Substitutions in a minibinder designed against a DUF4440 domain-containing protein

The starting design is a 63-residue minibinder that rests its first and third helices on a largely helical patch of its target, a DUF4440 domain-containing protein from Mesorhizobium sp. All structures and binding effects described here are computed rather than measured.

Target sequence: MLKDDRVTEMLASWRDYFNQRLPDLLLDLYSTDATFFGTSKSGLHRGASEIRSYFPSTYEVSFREWDVIPVASDSLLVIGTYVFGKDQPGGRDQLPARFSFVLRMDGGRLRILHHHSSLEPDG

Starting design: NLKTLSPEEIEELQKIALKMMRTGKYTKEEGAYARKIADRFGDNVPSNVKALFAILRKYLAQQ

Here is the predicted structure of the unmutated complex.
């Protein structure tokens, strides 16, 4: 697993803002022209307004593992897995999923240019 | 108990935090509001807003 402190910090922020139901802070991690394929709504979401409609969630997220792939001087591809979980009577509901982030340096900060999320297939 | 944040308070504090992060600045009124809410909790910030308060306290301490 390739380590990058900027990526680790981005993913930690994404987790914290998602889990604490802070959608305005979460959305600030995205570029204003960002695009998103989510798991629960069909189609490509374009720009902040459409992406924001996905949040807040009743799930919590935990990042499992990821790799960082440099794709340009100002851009990284992050690929990995995370799990969406929710406590319920009788146990914890867990939805393992796969993600890709294209991150681009913007004003001295990495921001999400594209986010793809899909559920892990059942086998 | 009564030491909670309303959705409206969370929304307004997020706006202030974003301005702080983007510009490094906040108005006297924004600072007073954020300090008043932060003082409600002292060191016992609810887990669901710890990240928000970390941002607010960082910028309030700089000015």
């Amino acid at each position: 697993m390739l380590k990058d402190d900027r990526v680790t910090e981005m993913l930690a922020s994404w987790r914290d803002y998602f889990n604490q139901r802070l959608p305005d802070l979460l959305l600030d991690l995205y570029s204003t022209d960002a695009t998103f394929f989510g798991t629960s709504k069909s189609g490509l979401h374009r720009g902040a307004s459409e992406i924001r409609s996905y949040f807040p969630s009743t799930y919590e997220v935990s990042f499992r593992e990821w790799d960082v792939i440099p794709v340009a001087s100002d851009s990284l591809l992050v690929i990995g897995t995370y799990v969406f979980g929710k406590d319920q009577p009788g146990g914890r509901d867990q939805l393992p999923a796969r993600f890709s982030f294209v991150l681009r340096m913007d004003g001295g900060r990495l921001r999400i240019l594209h986010h793809h999320s899909s559920l892990e297939p059942d086998g | 108990n009564l030491k909670t944040l309303s959705p409206e308070e969370i929304e307004e504090l997020q706006k202030i935090a974003l301005k702080m992060m983007r510009t490094g600045k906040y108005t006297k009124e924004e600072g007073a509001y954020a300090r008043k809410i932060a003082d409600r909790f002292g060191d016992n910030v609810p887990s669901n807003v710890k990240a928000l308060f970390a941002i607010l306290r960082k910028y309030l301490a700089q000015q």

On binder helix 1, Gln14 lies against target Leu22 and Asp24 and hydrogen bonds to the backbone of Asp24 and Leu25. Leu18 meets target Asp24, Leu25 and Asp28, and Arg22 forms a salt bridge with Asp28. On helix 3, Lys50 and Ala51 make backbone hydrogen bonds to target Gln20, while Ala51, Leu52 and Ile55 together cover target Tyr17, Leu22 and Leu25. Each step modifies the parent sequence, meaning the best design so far, and is compared with it. Only variants that rank higher replace it. Substituted residues always belong to the binder, and their contact partners to the target.

Step 1 changes arginine 35 to lysine in helix 2 and glutamine 62 to lysine in helix 3, neither in lasting contact with the target. The variant ranks about level with the parent sequence. Neither lysine engages the target, which probably explains the indifference.

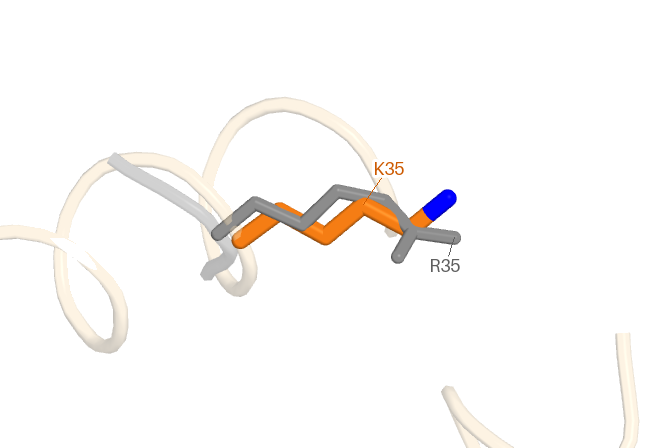
Arginine 35 to lysine, with no target residue near enough to draw; close-ups show old side chains in gray, new ones in orange and target residues in blue. Only one of the repeated predictions is pictured each time, with dashes for its possible hydrogen bonds; the discussion ignores those that don't recur across predictions.

Step 2 changes glutamine 14 to asparagine and asparagine 48 to histidine. Gln14 bonds to the target backbone, and Asn48, in a loop, grazes Gln20. The result is a far poorer predicted binder, with no reliable placement on the target. Asparagine is one methylene shorter than glutamine and may not reach the backbone, though the histidine could also contribute.

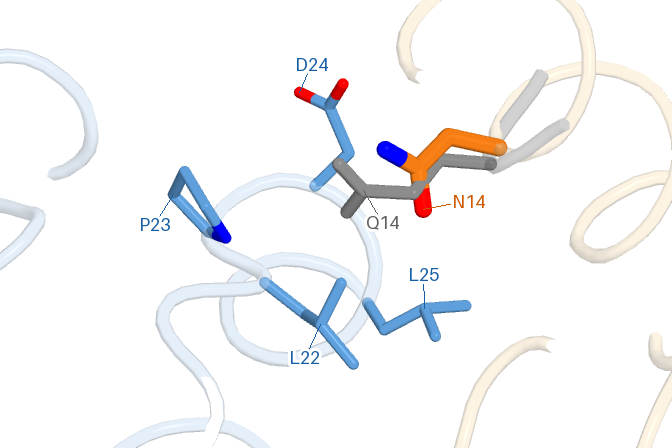
Glutamine 14 to asparagine, beside target Leu22, Pro23, Asp24 and Leu25.

In step 3, glutamate 11 to serine alters a helix 1 residue that brushes Asp24, and arginine 22 to histidine alters the salt-bridge partner of Asp28. This design ranks higher and becomes the parent sequence. His22 both hydrogen bonds to Asp28 and rests against it, while Ser11 still only brushes Asp24. A closer fit by the compact ring, less negative charge near Asp24, or both may be responsible.

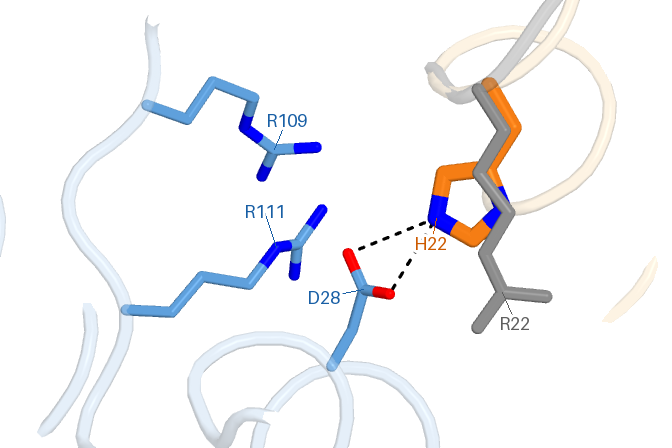
Arginine 22 to histidine, with target Asp28, Arg109 and Arg111.

Step 4 combines glutamate 30 to aspartate, at a helix 2 site without stable target contact, and serine 47 to lysine, at a loop site skimming Gln20. The pair gives a better predicted binder and is carried forward. Asp30 and Lys47 gain no contacts, so the interface offers no clear explanation.

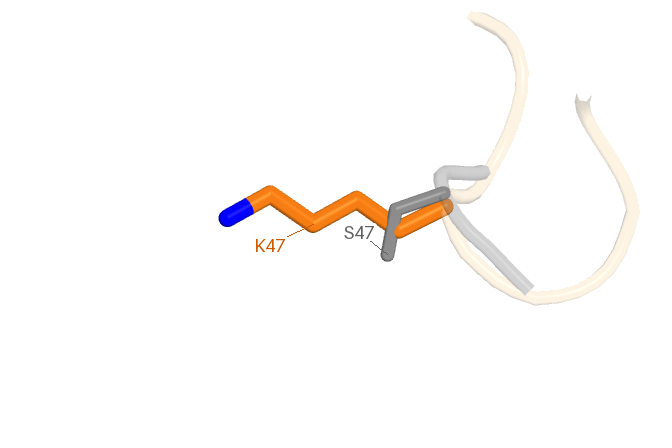
Serine 47 to lysine, with no target residue close enough to show.

Step 5 changes glutamine 14 to lysine, leucine 18 to isoleucine and methionine 21 to glutamate. The first two span the target from Leu22 to Asp28, and Met21, also in helix 1, makes a backbone hydrogen bond to Arg109. The variant ranks far lower, and its position is uncertain. Loss of the amide, altered branching at position 18 and a new acid facing an acidic patch are all plausible causes.

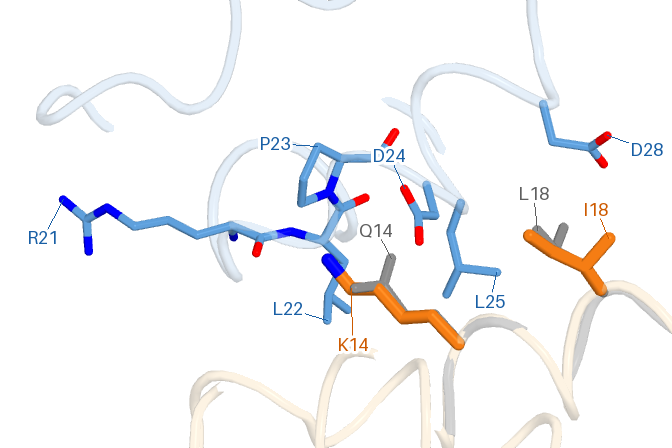
Glutamine 14 to lysine and leucine 18 to isoleucine, overlaid on the parent pose near target Leu22, Asp24, Leu25 and Asp28.

Step 6 returns histidine 22 to arginine, opposite Asp28, and changes lysine 50 to arginine, where the backbone bonds to Gln20. Together they make a poorer predicted binder. Arg22 recovers the salt bridge in place of histidine's hydrogen bond and packing, and Arg50 retains the backbone bond. With step 3, this suggests that histidine suits Asp28 better, although neither step isolates it.

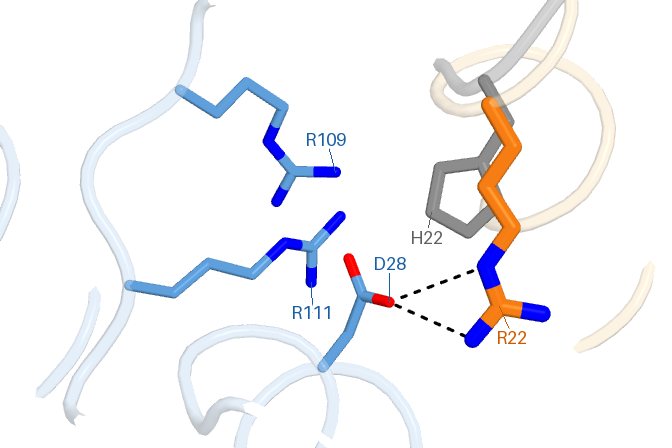
Histidine 22 to arginine, with target Asp28, Arg109 and Arg111.

Step 7 introduces alanine 17 to phenylalanine in helix 1 and asparagine 48 to histidine. Ala17 lightly touches Leu25, as Asn48 does Gln20 and Leu22. The design ranks lower. Phe17 finds no lasting partner, and His48 grazes only Gln20. Binder Ala51 gains contact with Asp16 while Leu52 loses Leu25, suggesting that added bulk shifts helix 3.

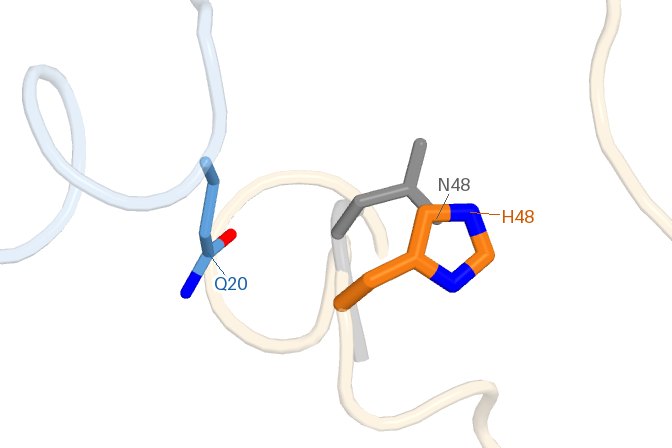
Asparagine 48 to histidine, beside target Gln20.

Step 8 changes leucine 5 to proline in a loop, glutamate 12 to arginine in helix 1 and alanine 38 to leucine in helix 2. None touches the target consistently. The variant ranks higher, and all three substitutions enter the parent sequence. The new residues also stay off the target, so contacts do not explain the gain; an effect on the binder's fold or net charge is possible.

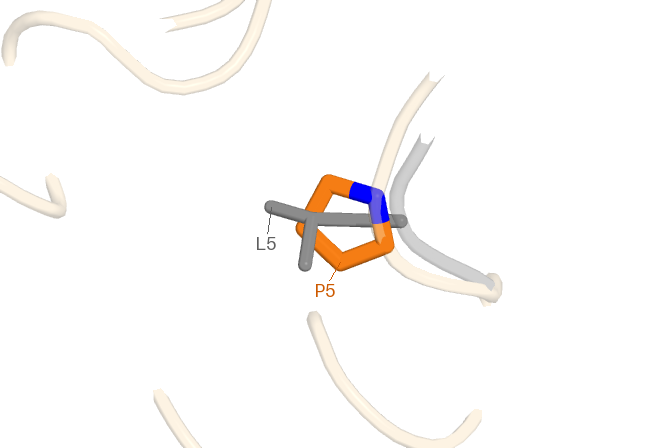
Leucine 5 to proline, with no target residue within drawing range.

Step 9 changes glutamine 14 to glutamate and lysine 15 to glutamate. Gln14 holds the target backbone, and in this parent sequence Lys15 forms a salt bridge with Asp24. A poorer predicted binder results. Glu14 keeps the backbone bonds and lies against Leu22, Asp24 and Leu25, but brings a negative charge close to Asp24, while Glu15 loses the salt bridge. Exchanging attraction for repulsion is the likely cost.

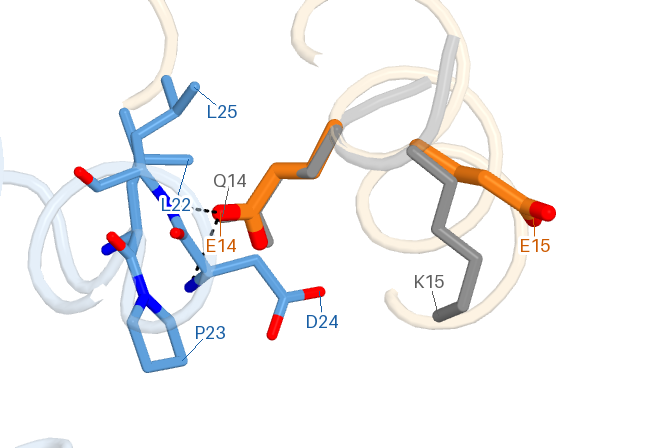
Glutamine 14 to glutamate and lysine 15 to glutamate, with target Leu22 through Leu25.

Step 10 changes isoleucine 10 to leucine, glutamine 14 to leucine and leucine 18 to methionine, all in helix 1. Ile10 skims Leu22, while the other two sit against Asp24 and its neighbors. This combination ranks far lower. Leu10 has no stable contact, Leu14 meets only Leu25, Met18 meets only Asp28, and binder Leu52 loses Leu22. A leucine side chain cannot hydrogen bond, so the lost backbone bonds probably compound the sparser packing.

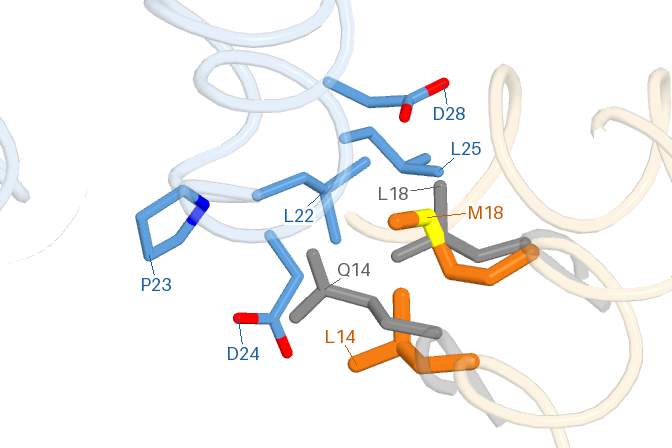
Glutamine 14 to leucine and leucine 18 to methionine, with target Leu22, Asp24, Leu25 and Asp28.

In step 11, lysine 50 to serine accompanies leucine 52 to tryptophan. Lys50 bonds through its backbone to Gln20, and Leu52 bridges Leu22 and Leu25. The variant is a much poorer predicted binder. Ser50 adds a hydrogen bond to Gln20 and binder Gln14 gains packing against Leu25, but Trp52 retains only Leu22. The large indole may fit poorly between the two target leucines, though the serine's role is unresolved.

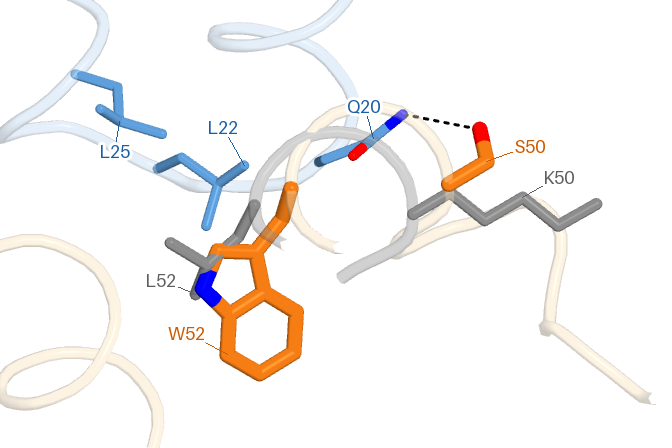
Leucine 52 to tryptophan and lysine 50 to serine, with target Gln20, Leu22 and Leu25.

Step 12 pairs alanine 17 to phenylalanine with asparagine 48 to leucine. Ala17 has marginal contact with Leu25, and Asn48 with Gln20 and Leu22. The pair ranks far lower and yields no dependable arrangement of the complex. As in step 7, phenylalanine may be too bulky, or the loop may depend on its small polar asparagine.

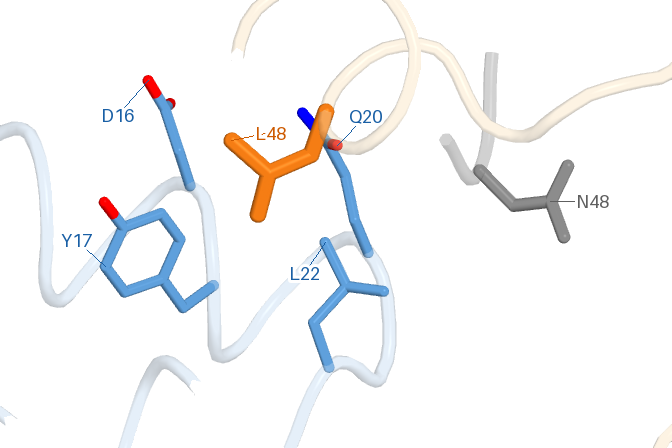
Asparagine 48 to leucine, overlaid on the parent pose near target Asp16, Tyr17, Gln20 and Leu22.

Step 13 changes lysine 47 to serine, asparagine 48 to leucine and alanine 51 to tyrosine. Both loop residues graze Gln20, and Ala51 sits against Tyr17 with its backbone bonded to Gln20. This is a far poorer predicted binder, which cannot be placed with confidence. Tyrosine may not fit where a methyl group did, but Leu48, shared with step 12, is also suspect.

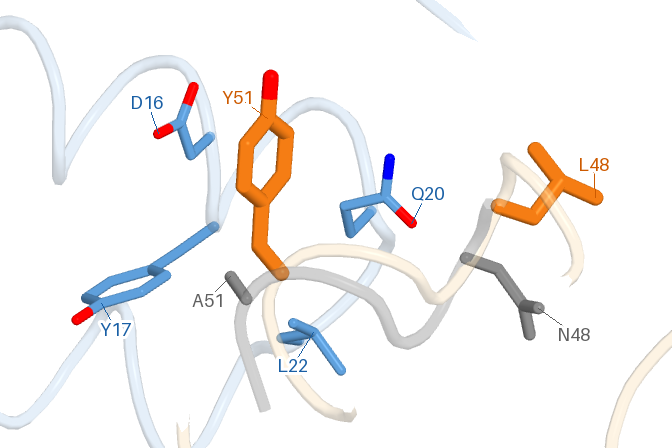
Alanine 51 to tyrosine and asparagine 48 to leucine, with target Asp16, Tyr17, Gln20 and Leu22.

Step 14 changes serine 11 to asparagine, at the fringe of Asp24, and leucine 18 to lysine, against Asp24, Leu25 and Asp28. The design ranks much lower. Asn11 remains peripheral, and Lys18 touches both aspartates but loses Leu25 and forms no salt bridge. Despite its acidic neighbors, position 18 appears to need a hydrophobic group covering Leu25.

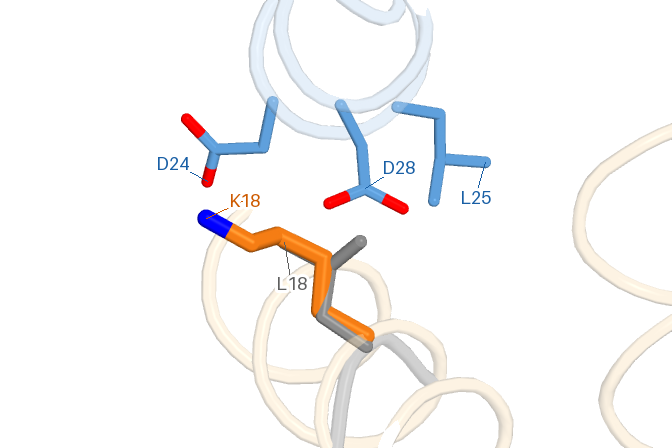
Leucine 18 to lysine, with target Asp24, Leu25 and Asp28.

Step 15 makes the substitutions alanine 17 to glutamate and methionine 21 to glutamine. Both original residues brush Leu25, and Met21 also just reaches Asp28 and Arg109. The outcome is a far poorer predicted binder with no well-defined pose. These nonpolar residues may shelter the hydrophobic center or support the fold, roles that polar replacements would fill badly.

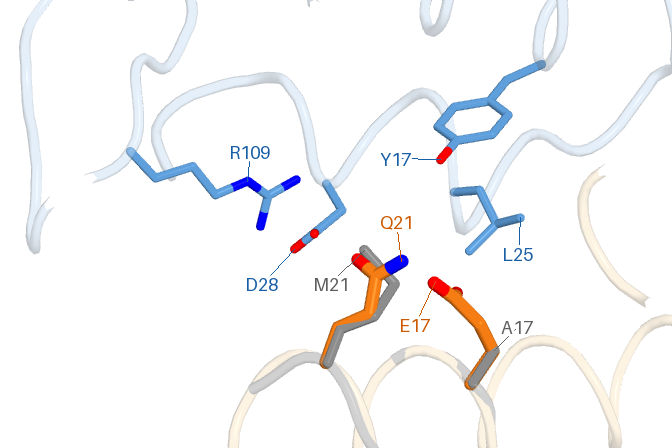
Methionine 21 to glutamine and alanine 17 to glutamate, overlaid on the parent pose near target Tyr17, Leu25, Asp28 and Arg109.

Step 16 changes valine 49 to asparagine, a loop position skirting Gln20, and alanine 51 to lysine, against Tyr17 and Gln20. It ranks far below the parent sequence. Both new residues preserve the old contacts, yet binder Leu52 and Ile55 lose Leu25. The long lysine or a reshaped loop may lever helix 3 away from that leucine.

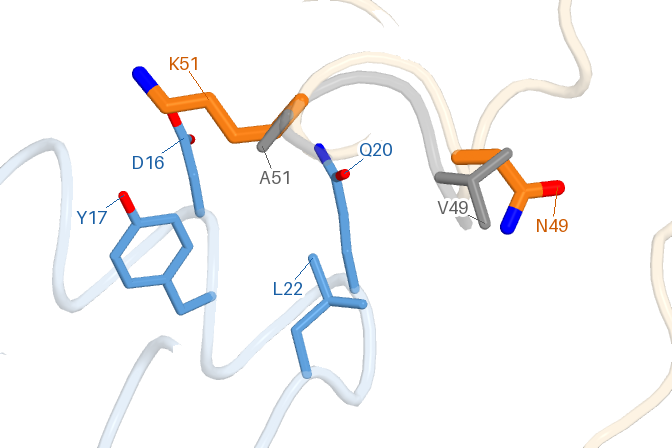
Alanine 51 to lysine and valine 49 to asparagine, with target Asp16, Tyr17, Gln20 and Leu22.

Step 17 changes leucine 18 to methionine, leucine 52 to arginine and isoleucine 55 to valine, at positions converging on Leu25. The variant is a much poorer predicted binder, and its contacts cannot be assigned reliably. A charge among the target leucines is a likely penalty, and the flexible methionine and shorter valine may loosen the fit further.

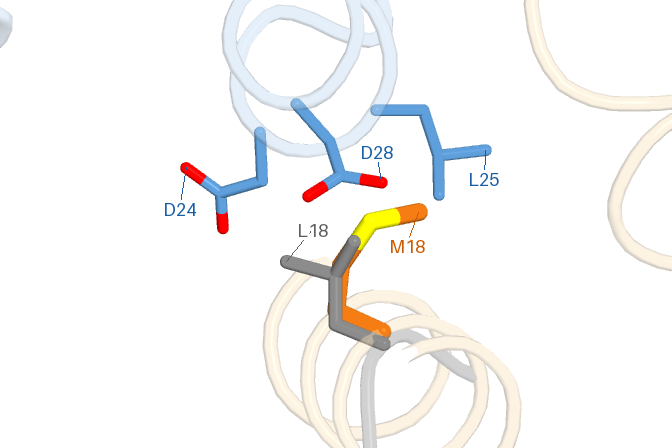
Leucine 18 to methionine, overlaid on the parent pose near target Asp24, Leu25 and Asp28.

Step 18 changes glutamine 14 to methionine, lysine 50 to leucine and isoleucine 55 to tyrosine. Gln14 bonds to the target backbone, Lys50 to Gln20, and Ile55 lies on Tyr17 and Leu25. The design ranks far lower, with no trustworthy placement. Methionine cannot reproduce the amide's hydrogen bonds and tyrosine may crowd the interface, but the three effects cannot be separated.

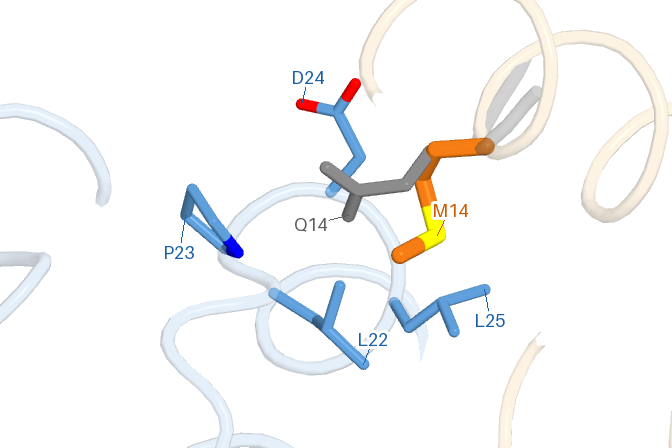
Glutamine 14 to methionine, overlaid on the parent pose near target Leu22 through Leu25.

The best design overall comes from step 8 and carries Pro5, Ser11, Arg12, His22, Asp30, Leu38 and Lys47. It ranks far higher than the starting design, and its interface is predicted with confidence.

Final design: NLKTPSPEEISRLQKIALKMMHTGKYTKEDGAYARKILDRFGDNVPKNVKALFAILRKYLAQQ

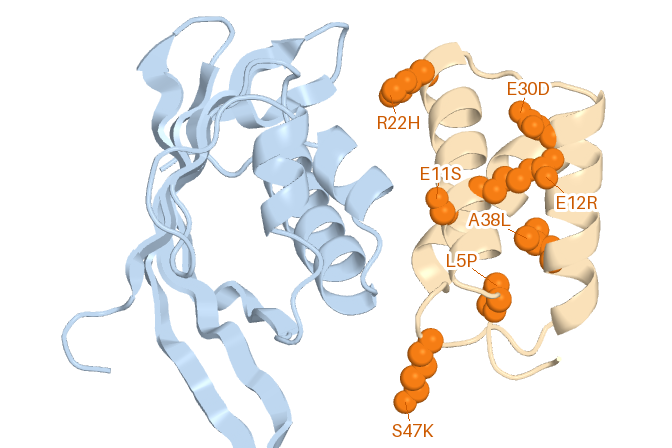
The final complex, with the target pale blue, the binder pale orange and side chains that differ from the start as orange spheres.

Against this target, the predictions favor compact hydrophobic side chains over Tyr17, Leu22 and especially Leu25, supplied by binder Leu18, Ala51, Leu52 and Ile55. Around that center they favor glutamine at position 14, a neutral amide long enough to reach the target backbone, a positive charge at 15 beside Asp24, histidine at 22 against Asp28, and backbone bonds from positions 50 and 51 to Gln20. They also favor retaining nonpolar Ala17 and Met21 and the loop's Asn48. They disfavor acids facing Asp24, aromatic or charged replacements in the hydrophobic center, and changes that uncover target Leu25. Because the substitutions come in groups, these individual preferences are inferences, but every predicted gain leaves the center intact and alters only its rim or sites away from the target.